# Designing a minibinder for a starch-binding domain

A protein surface that mixes tryptophan rings with polar loops poses a double chemical problem: a binder must cover the rings while offering partners to the polar groups it shields from water. The target here, the CBM20 domain of Aspergillus oryzae glucoamylase, presents such a surface. All structures and binding outcomes below are computed, and none is measured experimentally.

Target sequence: CQVPTTVSVTFAVKATTVYGESIKIVGSISQLGSWNPSSATALNADSYTTDNPLWTGTINLPAGQSFEYKFIRVQNGAVTWESDPNRKYTVPSTCGVKSAVQSDVWR

Starting binder: SRRLKAALTDQDVEILESFINAQENGEPLSGSSIGQVIYIFQQLANVDSSIDVSELVRLQEEDFKVERLNRALRRFYRRYKYVLREIVRLYKQ

Modelled complex:
């Protein structure tokens, strides 16, 4: 049984937004923009409802990689950062595990 | 300075104030704080061409080295200290 070199990680965050706002994920690694909002990964609202304001996005990341991240809310170039502290995640490095989900609530 | 203040959100001003305090106390910023404040400085440079953020942006894009970026931020603060402090002062009126 082989540990995959990369894992398909789905980030899911509940964040109520209004028209014109979007949610991105930004973090300490280059795949998440190295803390630069202009390089952050956009999340989609395909599953968003008023009762379940879900934003999701999937990123392929090296197995076992540890990093910090935050969500940001973007409207017309204005960025609102999630409150401290930074969130932390370590990508699974487990035999046969090719995907993972990290679920959060905007705070 | 009024135009500069108008370019920033309430959260941006809070982040800027925290940056100013860290510089005055000699405290280095974390990676996320560096990202937060550089974005603010880019917004300021968009409305005031005398504010030069090119060194900060270049260093952020090359290899995100916290120590190098903190040194560059200290240089940036020394250059623009009075402009940055005035923005926070006007916000708090």
């Amino acid at each position: 049984c082989q540990v995959p070199t990369t894992v398909s990680v789905t980030f899911a965050v509940k964040a109520t937004t209004v028209y014109g706002e979007s949610i991105k994920i930004v973090g300490s690694i280059s795949q998440l923009g190295s803390w630069n909002p202009s390089s952050a990964t956009a999340l989609n609202a395909d599953s968003y409802t008023t009762d379940n304001p879900l934003w999701t996005g999937t990123i392929n990341l090296p197995a076992g990689q540890s990093f910090e991240y935050k969500f940001i809310r973007v409207q017309n170039g204005a960025v609102t950062w999630e409150s401290d502290p930074n969130r932390k995640y370590t990508v699974p490095s487990t035999c046969g595990v090719k995907s993972a989900v990290q679920s959060d609530v905007w705070r | 300075s009024r135009r500069l203040k108008a370019a920033l959100t309430d959260q941006d001003v809070e982040i800027l104030e925290s940056f100013i305090n860290a510089q005055e106390n000699g405290e280095p910023l974390s990676g996320s704080s560096i990202g937060q404040v550089i974005y603010i400085f880019q917004q300021l440079a968009n409305v005031d061409s005398s504010i030069d953020v090119s060194e900060l942006v270049r260093l952020q894009e090359e290899d995100f080295k916290v120590e190098r970026l903190n040194r560059a931020l200290r240089r940036f603060y020394r250059r623009y200290k009075y402009v940055l402090r005035e923005i926070v002062r006007l916000y708090k009126q």

In the starting model, binder Q11 and Q36 lie against target W81, while binder S32 and F64 meet target W35. Binder Y39 covers target P37 and V79, and binder Q60 touches target N36. Each step changes the current lead, the best binder so far. Residues belong to the binder unless labelled as the target's.

## Step 1: S18R and Y39H

S18 in helix 2 has no stable target contact. Y39 in helix 3 covers target P37 and V79 and hydrogen-bonds to the backbone of target G77. The pair is predicted to be harmless but brings no gain, so it is dropped. R18 finds no partner, and F64 loses contact with target W35. H39 keeps the packing without the hydrogen bond, suggesting that this bond is dispensable.

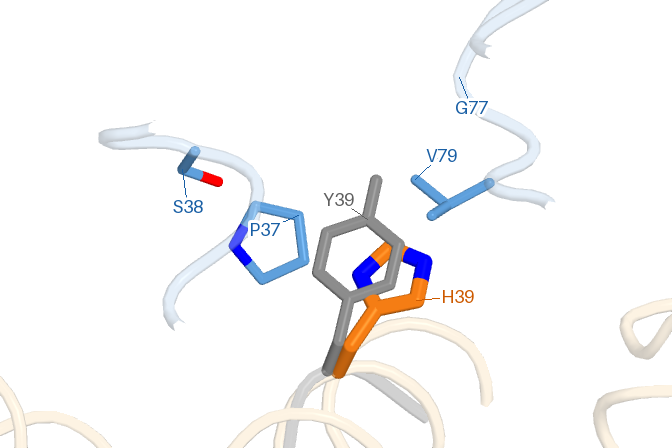
Y39H beside target P37, G77 and V79, with the old side chain gray, the new one orange and target residues blue. In every panel, a dashed line is a polar contact in that particular model; the text goes by what most predictions agree on, which may be fewer bonds.

## Step 2: Q11V and Q36E

Q11 in helix 2 rests against target T80 and W81 and hydrogen-bonds to the latter's backbone; Q36 in helix 3 touches the same tryptophan. The variant ranks far lower, with no reliable placement on the target. Valine's side chain cannot hydrogen-bond, and glutamate puts a negative charge beside an aromatic ring. Either could be responsible.

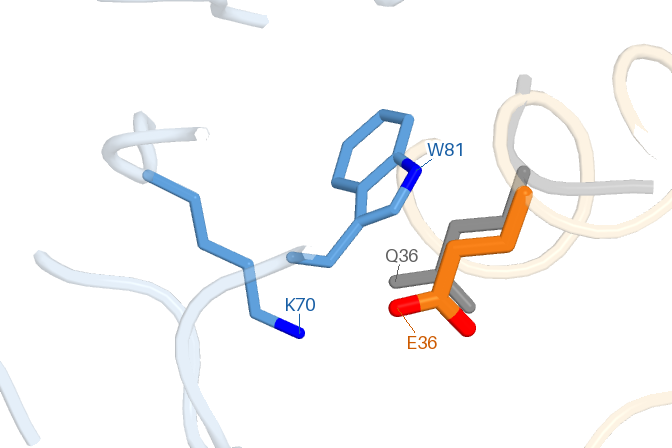
Q36E with target K70 and W81.

## Step 3: V13L and Y39H

V13 in helix 2 lies outside the interface, while Y39 contacts target P37, V79 and G77. The ranking hardly moves, and the starting design remains the lead. H39 again keeps only the packing. Q60 and E61 gain hydrogen bonds to target S34 and N36, respectively, while Q11 leaves target T80, so gains and losses may cancel.

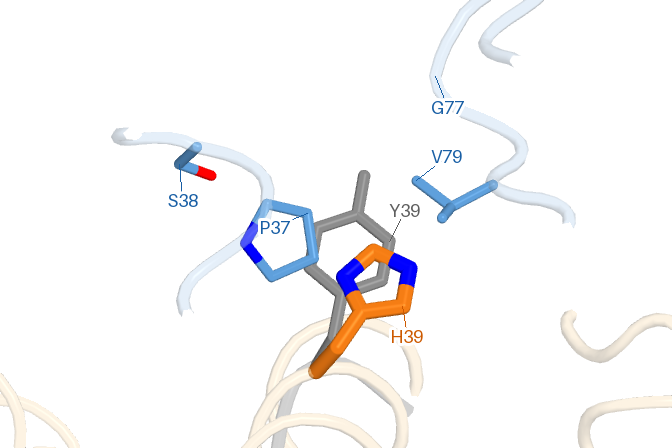
Y39H among target P37, S38, G77 and V79.

## Step 4: Q11M and G31K

Q11 bonds to the backbone of target W81, and G31 in helix 3 just grazes target W35. The calculation strongly disfavors this pair and yields no dependable binding geometry. Methionine lacks glutamine's amide, and lysine may not fit where glycine sits, but the two effects cannot be separated.

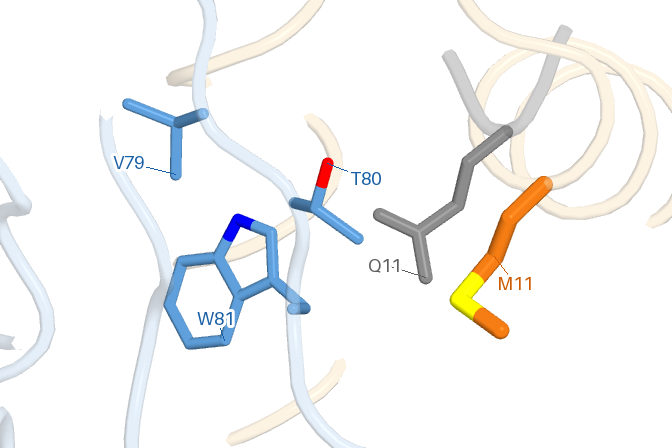
Q11M beside target V79, T80 and W81.

## Step 5: S33K and Y39H

S33 in helix 3 has no lasting partner, while Y39 sits over target P37 and V79. The modelled interaction gets stronger, and both changes enter the lead. K33 forms a salt bridge with target D84, and H39 preserves the ring packing. Since Y39H brings no gain in its earlier pairings, the new charge pair is the likelier cause, although S33K is not tested alone.

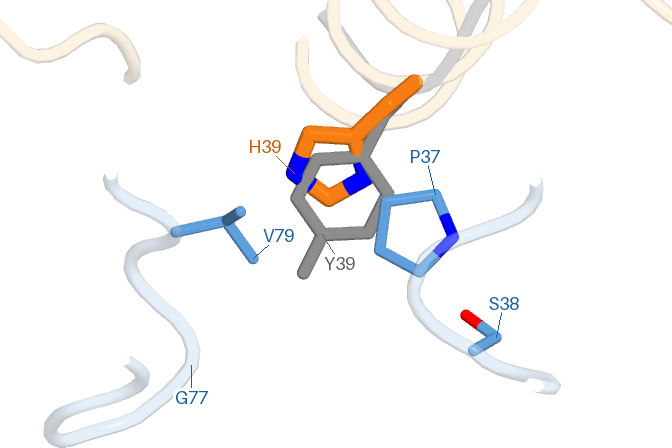
Y39H with target P37, G77 and V79.

## Step 6: E17D and V88I

Neither E17 in helix 2 nor V88 in helix 5 engages the target. The variant ranks level with the current lead and is not kept. Both replacements preserve the side chain's character and add no contact, which plausibly explains the result.

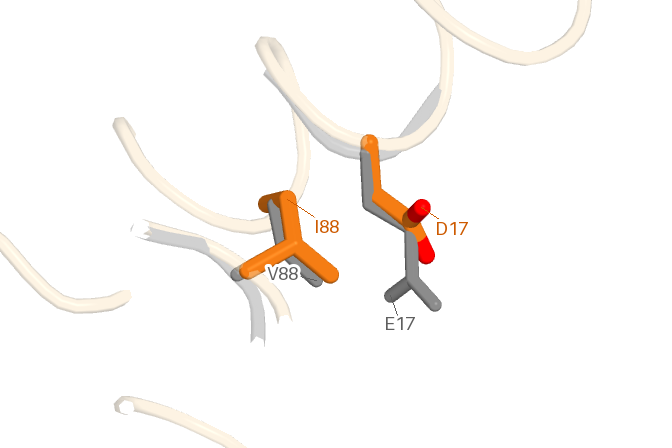
E17D and V88I, with no target residue near enough to draw.

## Step 7: Q60Y and F64H

Q60 in helix 4 touches target N36, and the loop residue F64 lies against target S34 and W35. Together the changes are predicted to be very harmful. Yet Y60 hydrogen-bonds to the backbone of target S34, W35 and N36, and H64 bonds to target S34. Such bonds may not repay the cost of displacing water and losing phenylalanine's nonpolar contact. K33 also comes close to target K70, a possible repulsion.

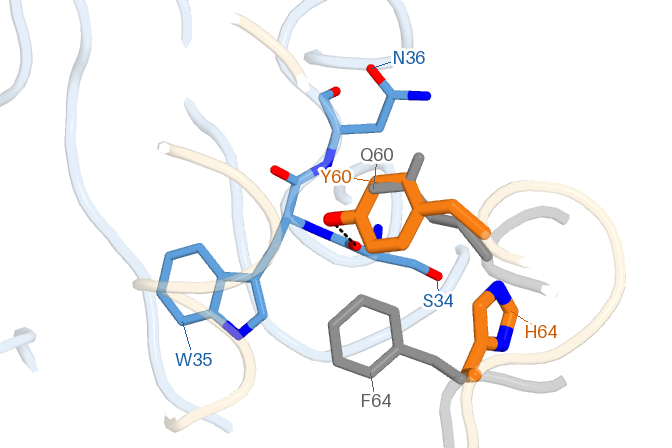
Q60Y and F64H beside target S34, W35 and N36.

## Step 8: K33A and H39W

K33 pairs with target D84, and H39 covers target P37 and V79. The calculation shows no clear preference, so the lead stands. A33 loses the salt bridge, while W39 keeps the packing. The larger ring may compensate for the loss, or the bridge may be worth less than step 5 suggests.

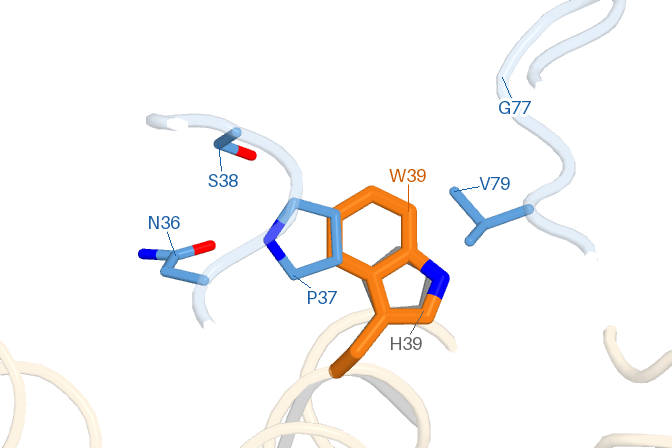
H39W near target N36, P37, G77 and V79.

## Step 9: L59Q and I87L

L59 in helix 4 and I87 in helix 5 make no persistent target contact. This variant ranks slightly higher and becomes the lead. The new residues also stay out of the interface, so contacts do not explain the small gain.

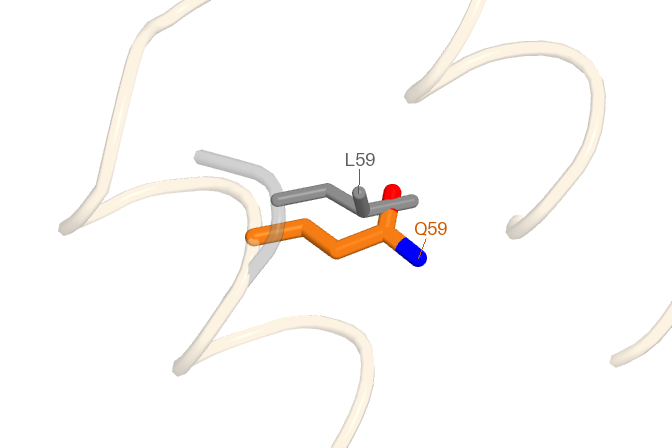
L59Q, with no target residue within drawing range.

## Step 10: S18R and V37A

S18 in helix 2 and V37 in helix 3 both lack a regular target partner. The modelled interaction is essentially unchanged, and neither change is retained. A37 makes no contact, and R18 only brushes target D84, probably too lightly for their opposite charges to matter.

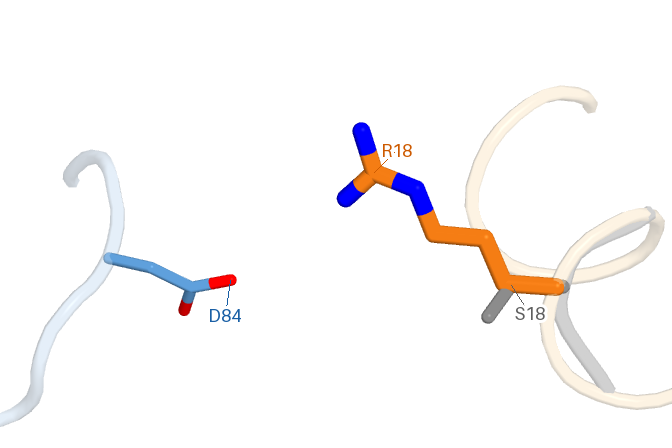
S18R with target D84.

## Step 11: G31F and Q36K

Within helix 3, G31 skims target W35 and Q36 leans on target W81. The pair is heavily disfavored by the calculation, and the binder's position becomes uncertain. As in step 4, a large residue at position 31 may crowd the interface; as in step 2, a charge at position 36 may suit it poorly. Neither explanation is tested separately.

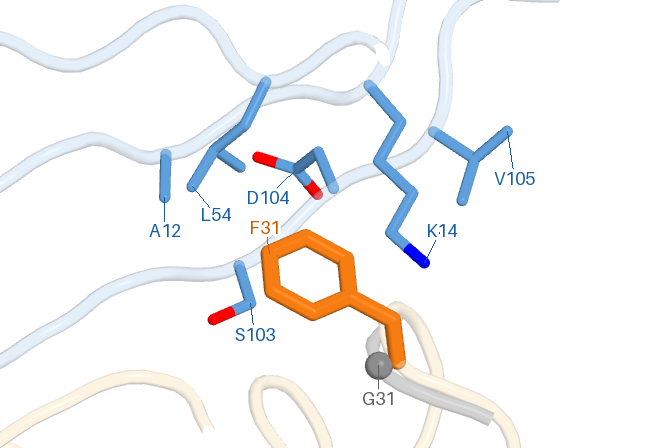
G31F, with the earlier binder overlaid on the variant's pose and target A12, K14, L54 and D104 among the residues drawn.

## Step 12: K5V and Q23M

K5 in helix 1 and Q23 in helix 2 have no sustained contact with the target. The changes are predicted to be slightly helpful, and both are carried forward. V5 and M23 gain no target partners, leaving the improvement unexplained by the interface.

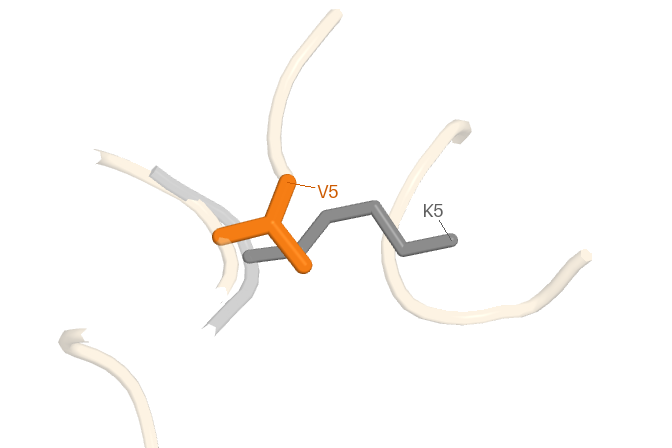
K5V, with no target residue close enough to show.

## Step 13: Q11T and H39M

Q11 contacts target T80 and W81, while H39 meets target P37 and V79. The design falls far below the current lead in rank, and no trustworthy complex emerges. Threonine may be too short to reach the target backbone, and methionine removes the ring shared by every tolerated residue at position 39.

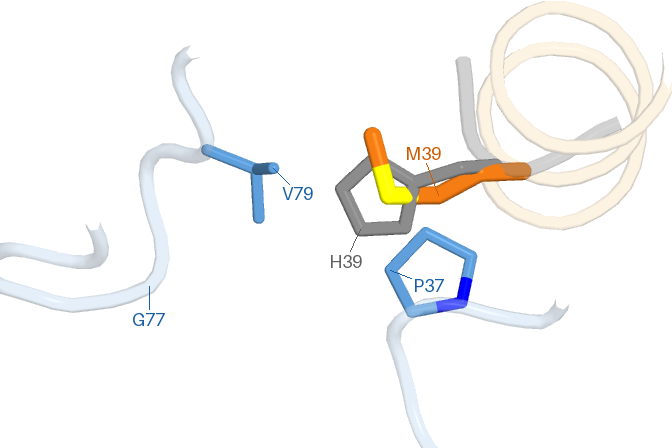
H39M beside target P37, G77 and V79.

## Step 14: Q60V and F64T

Q60 and F64 together cover the target loop from S34 to N36. With these replacements, the modelled interaction gets much weaker. V60 still touches target N36, but T64 loses hold of the loop, and K33 again approaches target K70. Read alongside step 7, this suggests a need for phenylalanine's broad nonpolar face, though position 60 changes both times.

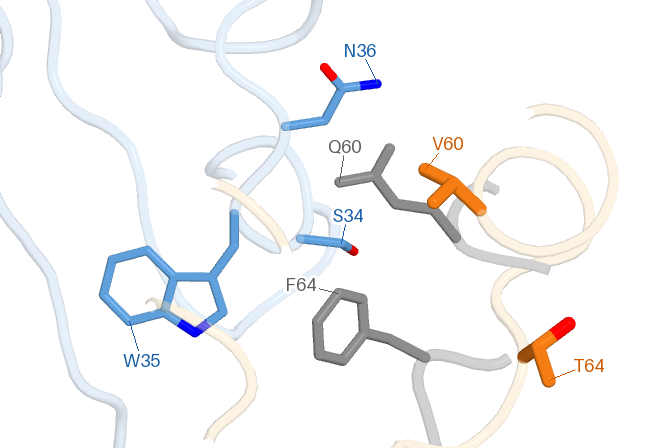
Q60V and F64T with target S34, W35 and N36.

## Step 15: Q11L and F64T

Q11 lies at target W81 and F64 at target W35, so both tryptophans are involved. The combination is predicted to be severely harmful, leaving no credible binding arrangement. Leucine cannot supply the amide's hydrogen bond, and threonine offers little packing surface. Either loss, or both, could account for the drop.

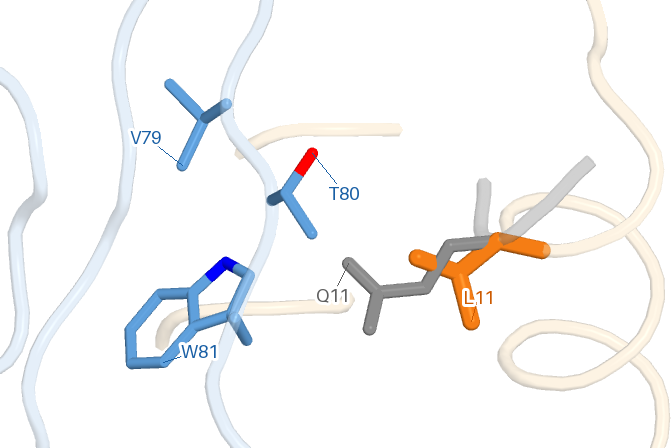
Q11L near target V79, T80 and W81.

## Step 16: Q60R and E61S

In helix 4, Q60 touches target N36, while E61 has no consistent partner. The changes are predicted to be harmless, and the lead stays as it is. R60 keeps the contact and adds a hydrogen bond to target N36; S61 makes none. This tolerance at position 60 points further toward F64 as the sensitive residue in steps 7 and 14.

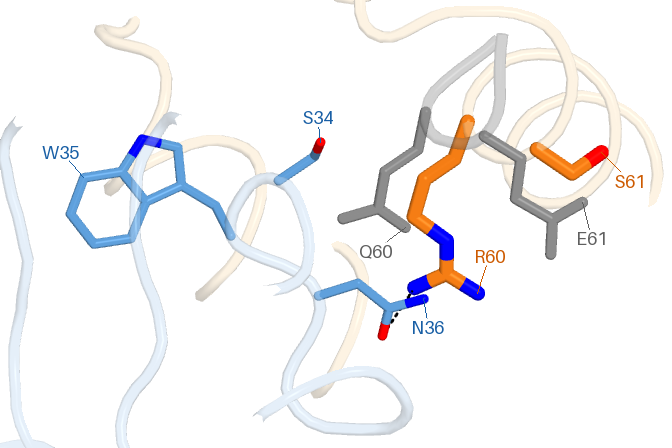
Q60R and E61S beside target S34, W35 and N36.

## The design with K5V, Q23M, S33K, Y39H, L59Q and I87L

The best design combines steps 5, 9 and 12. It ranks far higher than the start, and its interface is predicted with confidence.

Final binder: SRRLVAALTDQDVEILESFINAMENGEPLSGSKIGQVIHIFQQLANVDSSIDVSELVRQQEEDFKVERLNRALRRFYRRYKYVLRELVRLYKQ

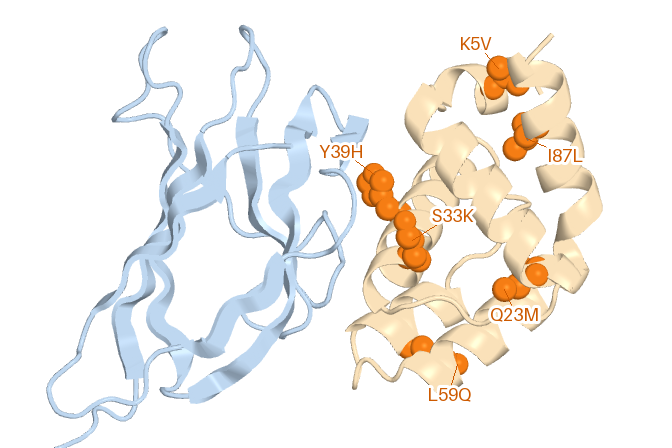
The whole final complex, with the target pale blue, the binder pale orange and side chains that differ from the start as orange spheres.

The predictions favor a binder that engages both target tryptophans. At target W81, they favor Q11, whose amide reaches the backbone, together with the neutral Q36. At target W35, they favor the nonpolar ring of F64, a compact G31, and S32, which also hydrogen-bonds to target N86.

Around this core, position 39 accepts tyrosine, histidine or tryptophan over target P37 and V79, and position 60 accepts a long polar side chain beside target N36. Lysine at position 33 appears useful opposite target D84, though it is not indispensable and can approach the like-charged target K70.

The calculation disfavors designs that replace Q11 or F64, add bulk at position 31 or put a charge at position 36. Each of these warnings rests on paired changes, so the individual contributions remain inferences. Extra hydrogen bonds are not in themselves a sign of stronger predicted binding, especially when aromatic packing is given up along the way.